Q: A tryptophan on one of the target's strands stands out in this site, near a tyrosine and several acidic residues. The target is the divalent-cation tolerance protein CutA from Verrucomicrobiota, and the binder is a nanobody.

The target sequence is: MKLALTTFATQEEAAAVVRQLLEERVIACGTILPPARSLYVWHGKVEDSTESVVLLKTGASRLDDLRERLLALHPYDTPEFVVLDPETASPAYLAWVRQSCGE

The starting nanobody is: EVQLVESGGGLVQAGGSLRLSCAASGRTVSELLMGWFRQAPGKERTFVARIKATDGRTYYADSVKGRFTISRDNAKNTVYLQMNSLKPEDTAIYYCAAGDALSPHGIFDYWGQGTQVTVSS

Modelled complex:
């Protein structure tokens, strides 16, 4: 399996995109974290934005499809899409993830 | 640099309609993330609608979904907010905003001065 990090401006936008990705079966789960602060330098100034962080869980074979669909659906023109490779996952959980993505 | 000028605000009775306009200069609206925000008295500015630079896909706050429509006219370099079925809770100053499509955080860098919308019961 793979994890992917992305961010949204609101919980509402995050939920809408996660729901669509679930309907398309390109993810098994999207966990929407409580609102977070993103601090970063932009145009020479430190910005302090409120964003919703999302953890997407998918099968390894669906990662390219997930990247394509997330980039198309995301409200940002240049969204965050950072892939994490889990060292391990419990066998039953991994099986559920694979089945949910049609693997 | 980008400059934004809103127009079309006013007083309207509940159930009525208004169309807000946002004339942009300095850059083409087709190259920018464009959006509308509103600020009610004593409250923080909140998201209303946005239109994505890359494909023109639109996004709305749940409170306005089905009643408001964002659109753009590239020939006039203008973005619109069509507001239908207005409610007293829609009373606010409406701001046009523009952002650099390259921002990975969807930030709006440029803001208009705002236009007042007042919905009477």
């Amino acid at each position: 399996m793979k994890l992917a990090l992305t961010t949204f401006a609101t919980q509402e936008e995050a939920a809408a995109v996660v729901r669509q990705l679930l309907e398309e079966r390109v993810i098994a789960c999207g966990t929407i974290l409580p609102p977070a602060r993103s601090l970063y330098v932009w145009h020479g100034k430190v910005e302090d934005s409120t964003e919703s962080v999302v953890l997407l869980k998918t099968g390894a074979s669906r990662l390219d499809d997930l990247r394509e669909r997330l980039l198309a659906l995301h409200p940002y023109d240049t969204p965050e899409f950072v892939v994490l490779d889990p060292e391990t996952a419990s066998p039953a959980y991994l099986a559920w993830v694979r089945q949910s993505c049609g693997e | 640099e980008v400059q934004l000028v809103e127009s079309g605000g006013g007083l309207v009775q509940a159930g009525g309609s208004l169309r807000l306009s946002c004339a942009a200069s300095g850059r083409t609206v087709s190259e920018l993330l464009m959006g509308w925000f509103r600020q009610a008295p004593g409250k923080e500015r909140t998201f209303v609608a946005r239109i994505k630079a890359t494909d023109g896909r639109t996004y709305y706050a749940d409170s306005v979904k089905g009643r408001f429509t964002i659109s753009r006219d590239n020939a006039k370099n203008t973005v619109y907010l069509q507001m239908n079925s207005l409610k007293p809770e829609d009373t606010a100053i409406y701001y046009c905003a523009a952002g650099d499509a390259l921002s990975p955080h969807g930030i709006f860098d440029y803001w208009g001065q705002g236009t007042q919308v007042t919905v009477s019961s």

How do the two meet?

A: All the structures and binding effects discussed here are calculated, and none is measured. Numbering runs sequentially along each chain, without an antibody scheme. The nanobody's CDR2 lies along the target's Leu73 to Asp77, where a helix gives way to a loop. CDR3 touches that loop too, and covers the tryptophan, Trp42, along with Tyr40, Glu47 and Glu51. Each round tries a mutation on the current lead, the best design so far.

Q: What does Gly106Ser do in CDR3?

A: The predicted effect is neutral. Glycine only grazes the target's Tyr76, whereas serine rests against it, but the binder's neighboring His105 loses its backbone hydrogen bond to that tyrosine. Gain and loss may cancel, and the starting design remains the current lead.

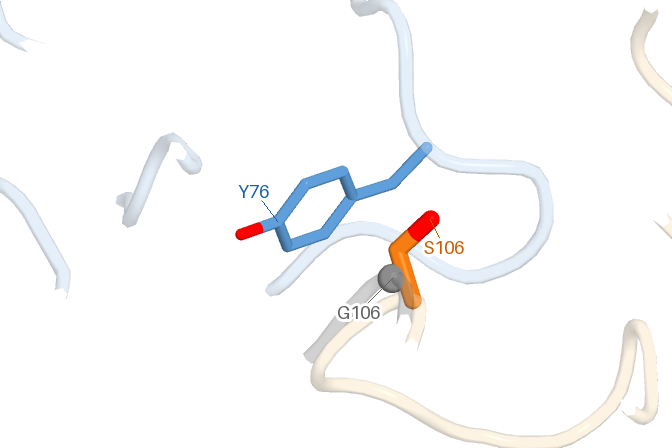
Gly106Ser is shown beside Tyr76, with the old side chain in gray, the new one in orange and target residues in blue. Dashes in these pictures mark polar contacts in a single prediction; only those that persist from model to model count as bonds in the text.

Q: And Asp55Asn, in CDR2?

A: It is predicted to boost binding. Aspartate hardly reaches the target's Ala72, while asparagine forms a hydrogen bond with its backbone. Carbonyl oxygens at the end of a helix are often free to accept such bonds, and an amide can donate them where a carboxylate cannot, which probably explains the gain. Asn55 joins the current lead.

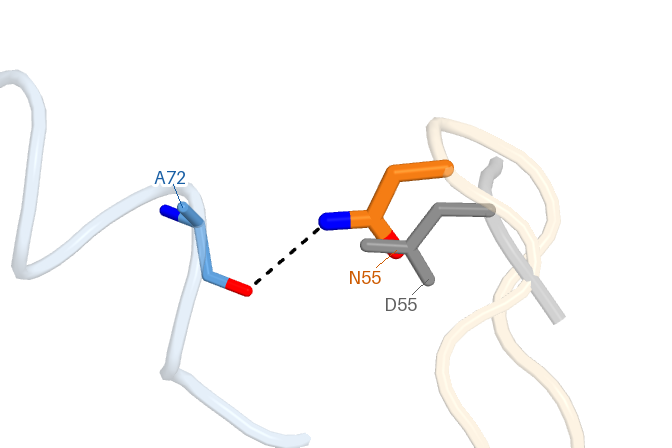
Asp55Asn is shown with the target's Ala72.

Q: How does Gly106Lys fare in CDR3?

A: It is strongly disfavored by the calculation. In place of glycine's faint contact with the target's Tyr76, lysine makes a salt bridge to Glu47. However, the binder's Ile107 loses its contact with that glutamate, and its Lys52 trades a hydrogen bond to the Ala72 backbone for one to the Tyr76 backbone. The charge pair seemingly cannot pay for the rearrangement.

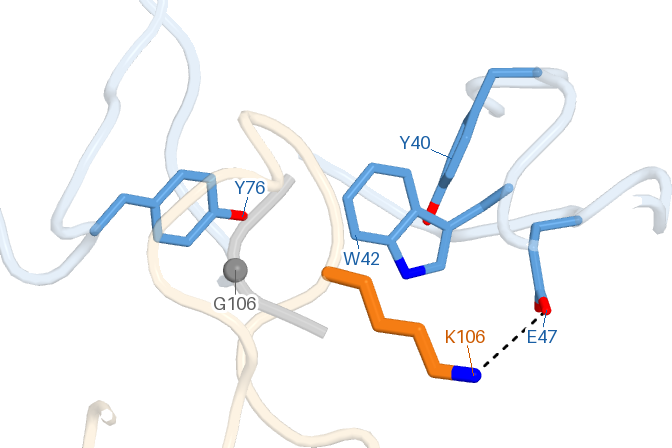
Gly106Lys is shown with the target's Tyr40, Trp42, Glu47 and Tyr76.

Q: What about Gly106Ile at the same spot?

A: That comes out behind in the prediction. Isoleucine leans on the target's Tyr76, and the binder's Pro104 gains contact with Trp42. Yet Lys52 switches partners as before, Ile107 again leaves Glu47, and His105 loses its backbone bond to Tyr76. Glycine may allow a loop shape that side chains disturb, and it stays.

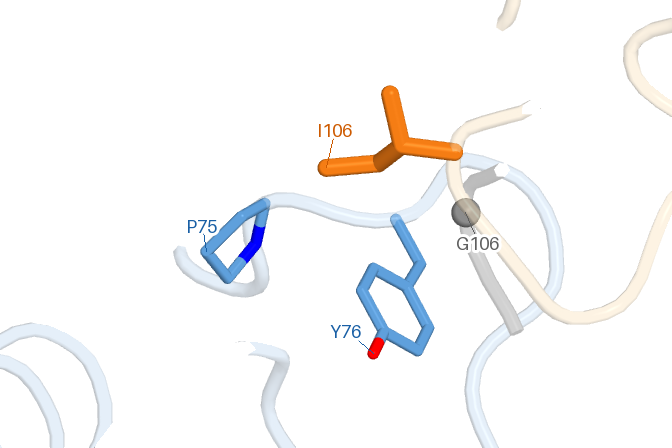
Gly106Ile is shown with the target's Pro75 and Tyr76.

Q: Over in CDR1, what comes of Leu33Pro?

A: The mutation is predicted to stabilize the complex, and it is carried forward. Leucine brushes the target's Pro75 and Asp77, and proline brushes only Asp77, so the contacts do not explain the gain. A compact, rigid residue might help hold the neighboring binding loops in place.

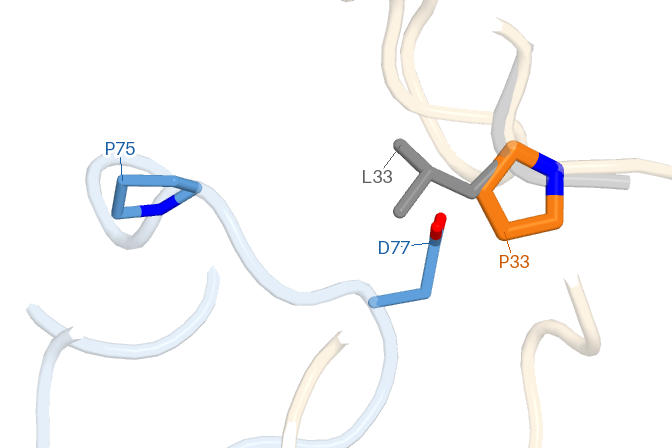
Leu33Pro is shown with the target's Pro75 and Asp77.

Q: What is the result of Ser103Tyr in CDR3?

A: It comes out far behind in the prediction. Serine sits against the target's Trp42. Tyrosine keeps that contact, reaches Tyr40 and forms a hydrogen bond to the Val41 backbone, while the binder's Asp109 settles against Trp42. But His105 loses both its packing against Glu51 and its backbone bond to Tyr76, suggesting that the bulky ring pushes it out of position.

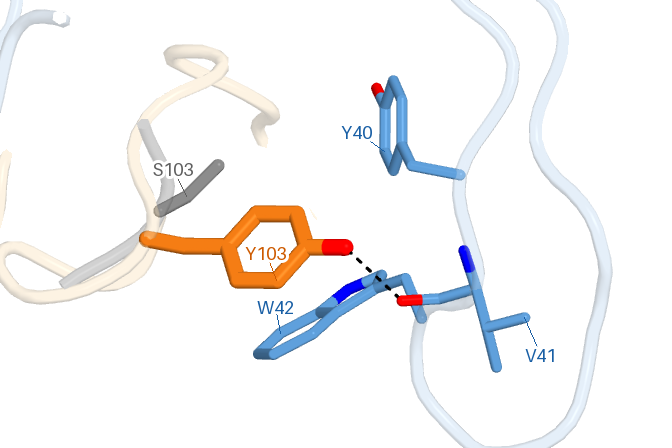
Ser103Tyr is shown with the target's Tyr40, Val41 and Trp42.

Q: Back in CDR1, how does Pro33Lys compare?

A: The predicted effect is strongly negative. Like proline, lysine only skims the target's Asp77, and it forms no salt bridge. In CDR3, His105 loses its backbone bond to the target's Tyr76 and Ile107 loses contact with Tyr40. The long side chain may unsettle that loop while offering nothing in return.

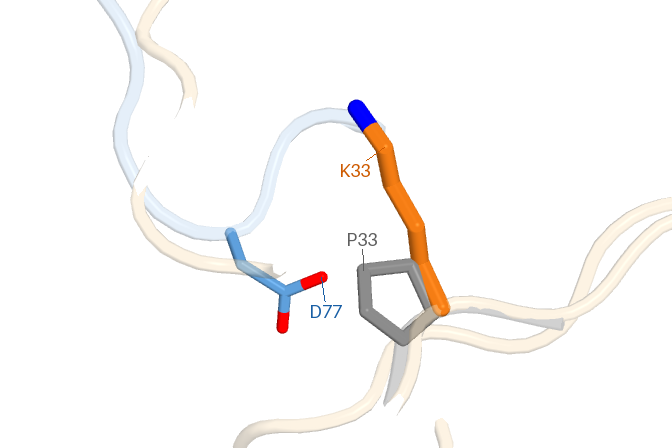
Pro33Lys is shown with the target's Asp77.

Q: What happens with Lys52Gly in CDR2?

A: It is predicted to diminish binding sharply. In the current lead, lysine donates hydrogen bonds to the target's backbone at Leu71, Ala72 and His74, and lies against Asp77. Glycine merely grazes Pro75 and Asp77, and the binder's Thr54 and Tyr59 lose contacts too. Other interactions appear, including a bond from the binder's Asn55 to the His74 backbone and a returning salt bridge from its Arg50 to Glu13, but they apparently cannot replace a positive charge capping the helix end.

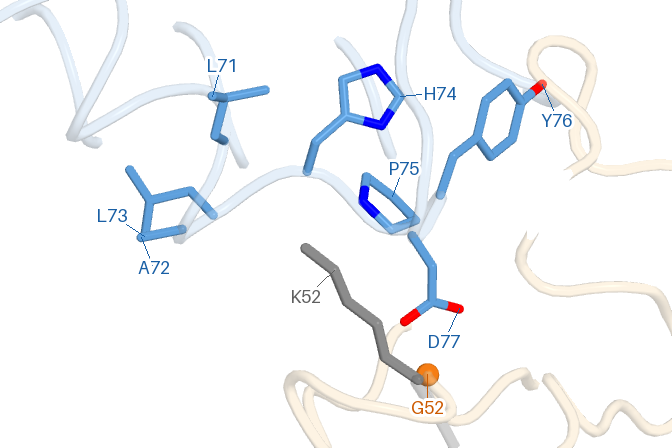
Lys52Gly is shown with the target's Leu71 through Asp77.

Q: And Lys52Asn?

A: This is disfavored by the calculation. Asparagine still touches the target's Asp77 and bonds to the backbone of His74, adding Pro75, but the bonds to Leu71 and Ala72 are gone. It is probably too short to reach the helix, and it lacks the charge that suits those carbonyls.

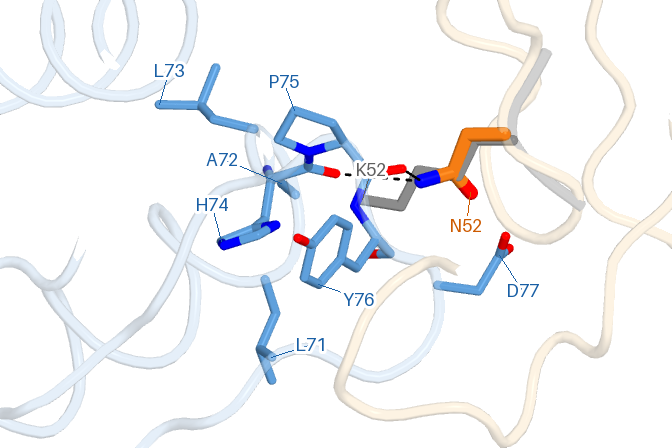
Lys52Asn is shown with the target's Leu71 through Asp77.

Q: Where does Lys52Ala land?

A: Behind the current lead in the prediction. A methyl group makes none of lysine's hydrogen bonds and only brushes the target's Pro75 and Asp77. The binder's Arg50 pairs with Glu13, while its Ile107 slips off Tyr40. All the replacements give up the bonds to the helix end, the likely common cost, so Lys52 stays.

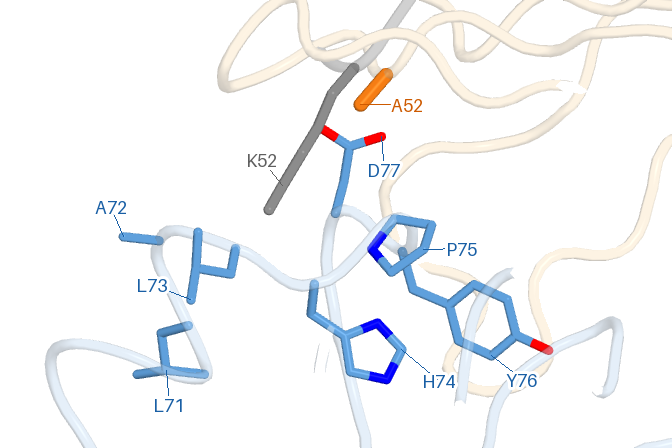
Lys52Ala is shown with the target's Leu71 through Asp77.

Q: What does Gly106Ser do now that the current lead carries Leu33Pro + Asp55Asn?

A: Here it is predicted to destabilize the complex. Serine again fits against the target's Tyr76 and now bonds to it through its own backbone, while the binder's His105 again loses its bond there. The contacts do not say why a similar exchange was neutral earlier, but no substitute has improved on glycine.

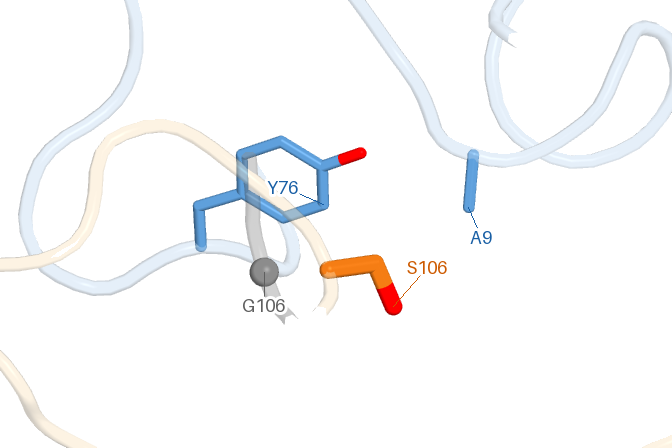
Gly106Ser is shown with the target's Ala9 and Tyr76.

Q: Elsewhere in CDR3, what about Ala101Val?

A: The calculation has no real preference, so alanine stays. Both residues lie against the target's Asp77 and use their backbone for a hydrogen bond to Thr78. That bond does not need a particular side chain, and valine's extra carbons find no new partner.

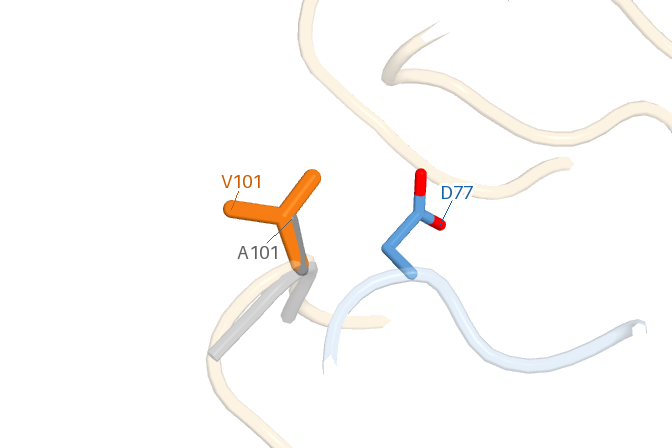
Ala101Val is shown with the target's Asp77.

Q: How does Thr54Ser turn out in CDR2?

A: It comes out level in the prediction, and threonine is retained. Serine preserves the backbone and side-chain hydrogen bonds to the target's Asp77, giving up only the packing against it. The hydroxyl seems to matter more than the methyl, as fits a carboxylate partner.

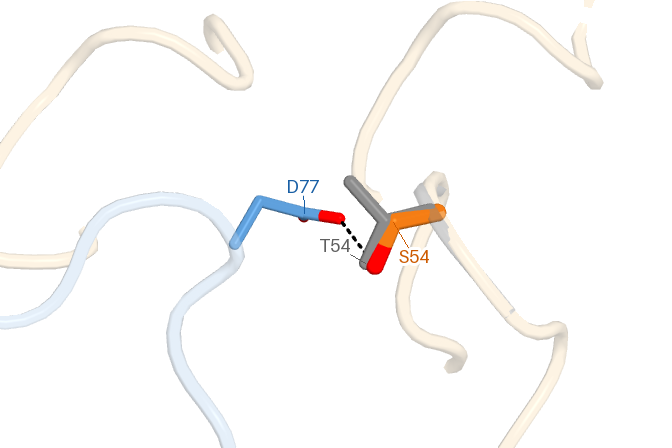
Thr54Ser is shown with the target's Asp77.

Q: What is the effect of Phe108Tyr in CDR3?

A: Predicted binding is essentially unchanged, and phenylalanine remains. Neither ring makes lasting contact with the target. Farther away, the binder's Arg50 and Asp62 regain polar contacts with the target's Glu13 and Glu12, respectively, with no evident benefit.

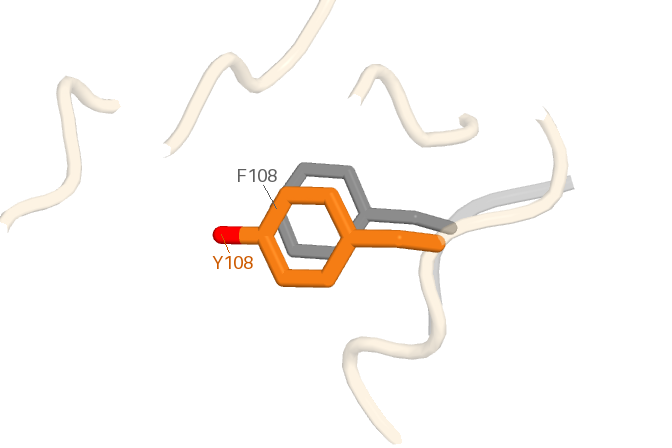
Phe108Tyr is shown with no target residue near enough to be drawn.

Q: And its neighbor, with Asp109Glu?

A: This is neither favored nor disfavored by the calculation. The longer glutamate keeps aspartate's hydrogen bond to the target's Trp42 and adds one to His43. The binder's Arg50 pairs with Glu13, but its Ile107 loses Tyr40. Either acid appears to suit the tryptophan's ring NH, and the current lead keeps aspartate.

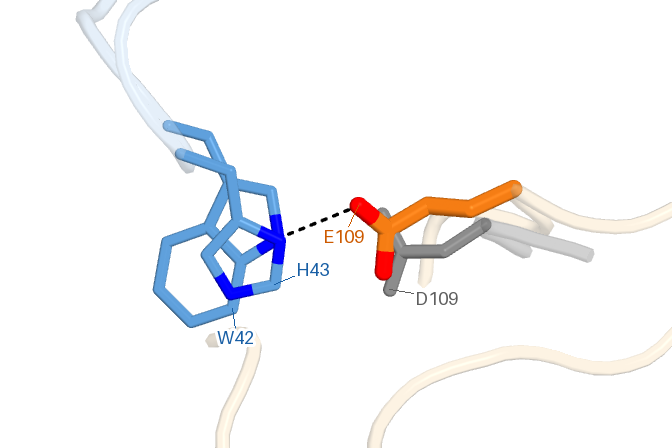
Asp109Glu is shown with the target's Trp42 and His43.

Q: What does Pro33Arg do in CDR1?

A: The predicted effect is negative. Arginine forms a salt bridge with the target's Asp77, which proline scarcely touches, and the binder's Arg50 pairs with Glu13, while Ile107 comes away from Tyr40. Since CDR2 already bonds to Asp77, another partner may add too little to offset losing proline's compact rigidity.

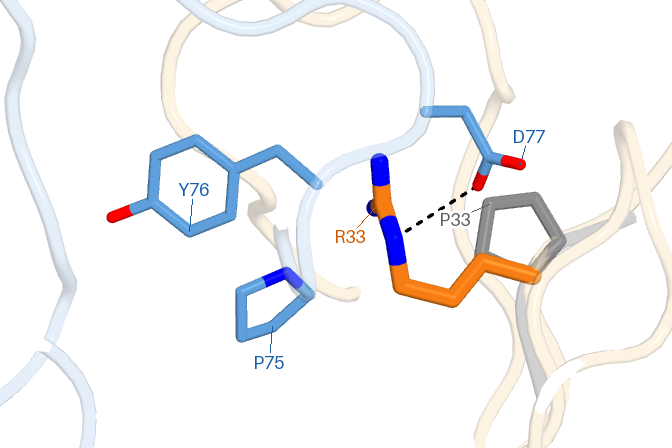
Pro33Arg is shown with the target's Pro75, Tyr76 and Asp77.

Q: How about Ser103Asn in CDR3?

A: It is favored by the calculation and enters the current lead. Asparagine rests against the target's Trp42 as serine does, and the binder's Ile107 loses contact with Tyr40, so the contacts offer no clear reason. A modest amide may cover the indole ring better than serine without dislodging His105 as tyrosine seems to.

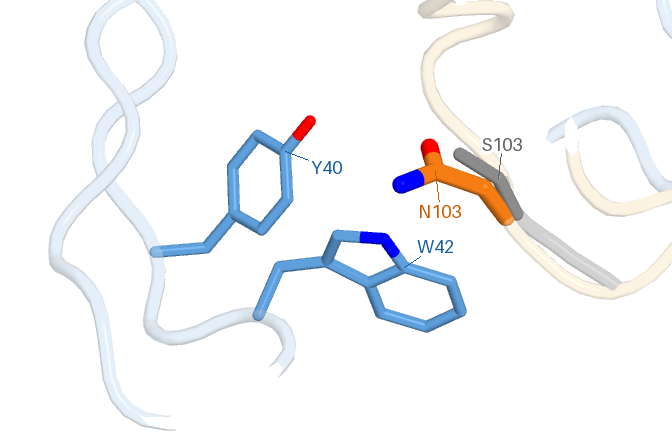
Ser103Asn is shown with the target's Tyr40 and Trp42.

Q: With Asn103 in place, what does Pro33Lys give?

A: It is predicted to diminish binding, though less severely than before. Lysine still makes only glancing contact with the target's Asp77, and the binder's Lys52 shifts its packing from Tyr76 to Pro75. That small change explains little, but the result agrees with a preference for a compact residue here, and proline stays.

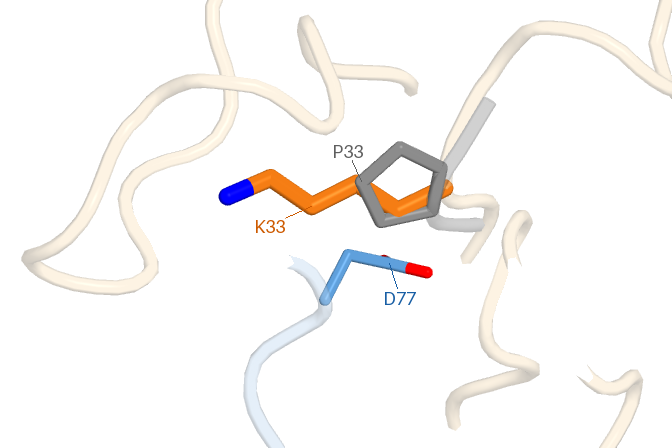
Pro33Lys is shown with the target's Asp77.

Q: Which design is best overall?

A: The one carrying Leu33Pro + Asp55Asn + Ser103Asn. It comes out far ahead of the starting nanobody in the prediction, and its interface is modelled with confidence.

Its sequence is: EVQLVESGGGLVQAGGSLRLSCAASGRTVSELPMGWFRQAPGKERTFVARIKATNGRTYYADSVKGRFTISRDNAKNTVYLQMNSLKPEDTAIYYCAAGDALNPHGIFDYWGQGTQVTVSS

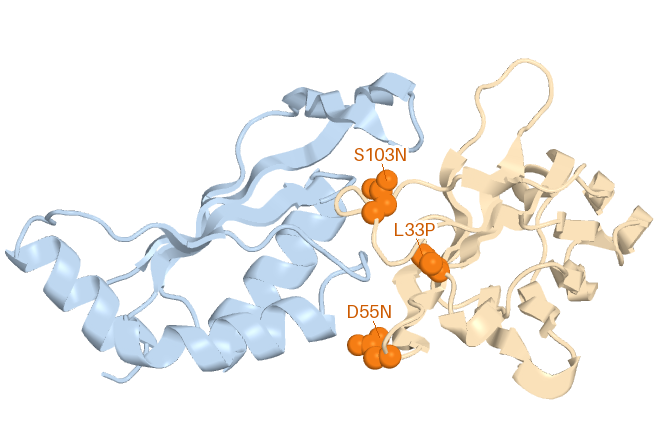
The final complex is shown with the target in pale blue, the binder in pale orange and the side chains that differ from the start as orange spheres.

Q: So what does this target want from a binder?

A: The predictions favor hydrogen-bond donors facing the target's backbone from Leu71 to His74. On the binder, that means a long, positive lysine at 52 and asparagine over aspartate at 55, with Tyr59 alongside. The target's Asp77 is met by the binder's backbone at 53 and 54 and by a hydroxyl at 54, from threonine or serine. Alanine or valine serves at 101, whose backbone bonds to the target's Thr78.

Around the target's Trp42, the calculation prefers asparagine at binder position 103 and accepts either acid at 109, with Asp100 and Ile107 also lying against the ring. The binder's His105 links the target's Tyr40, Glu51 and Tyr76, and it appears best served by glycine at 106. In CDR1, proline is the favored residue among those tried at 33.

The predictions argue against shortening Lys52, putting a bulky aromatic at 103, adding a side chain at 106 or placing a long, positive residue at 33. Although the site is rich in acids, the new salt bridges from 33 and 106 both come with weaker predicted binding, so an added contact is best judged together with what it displaces.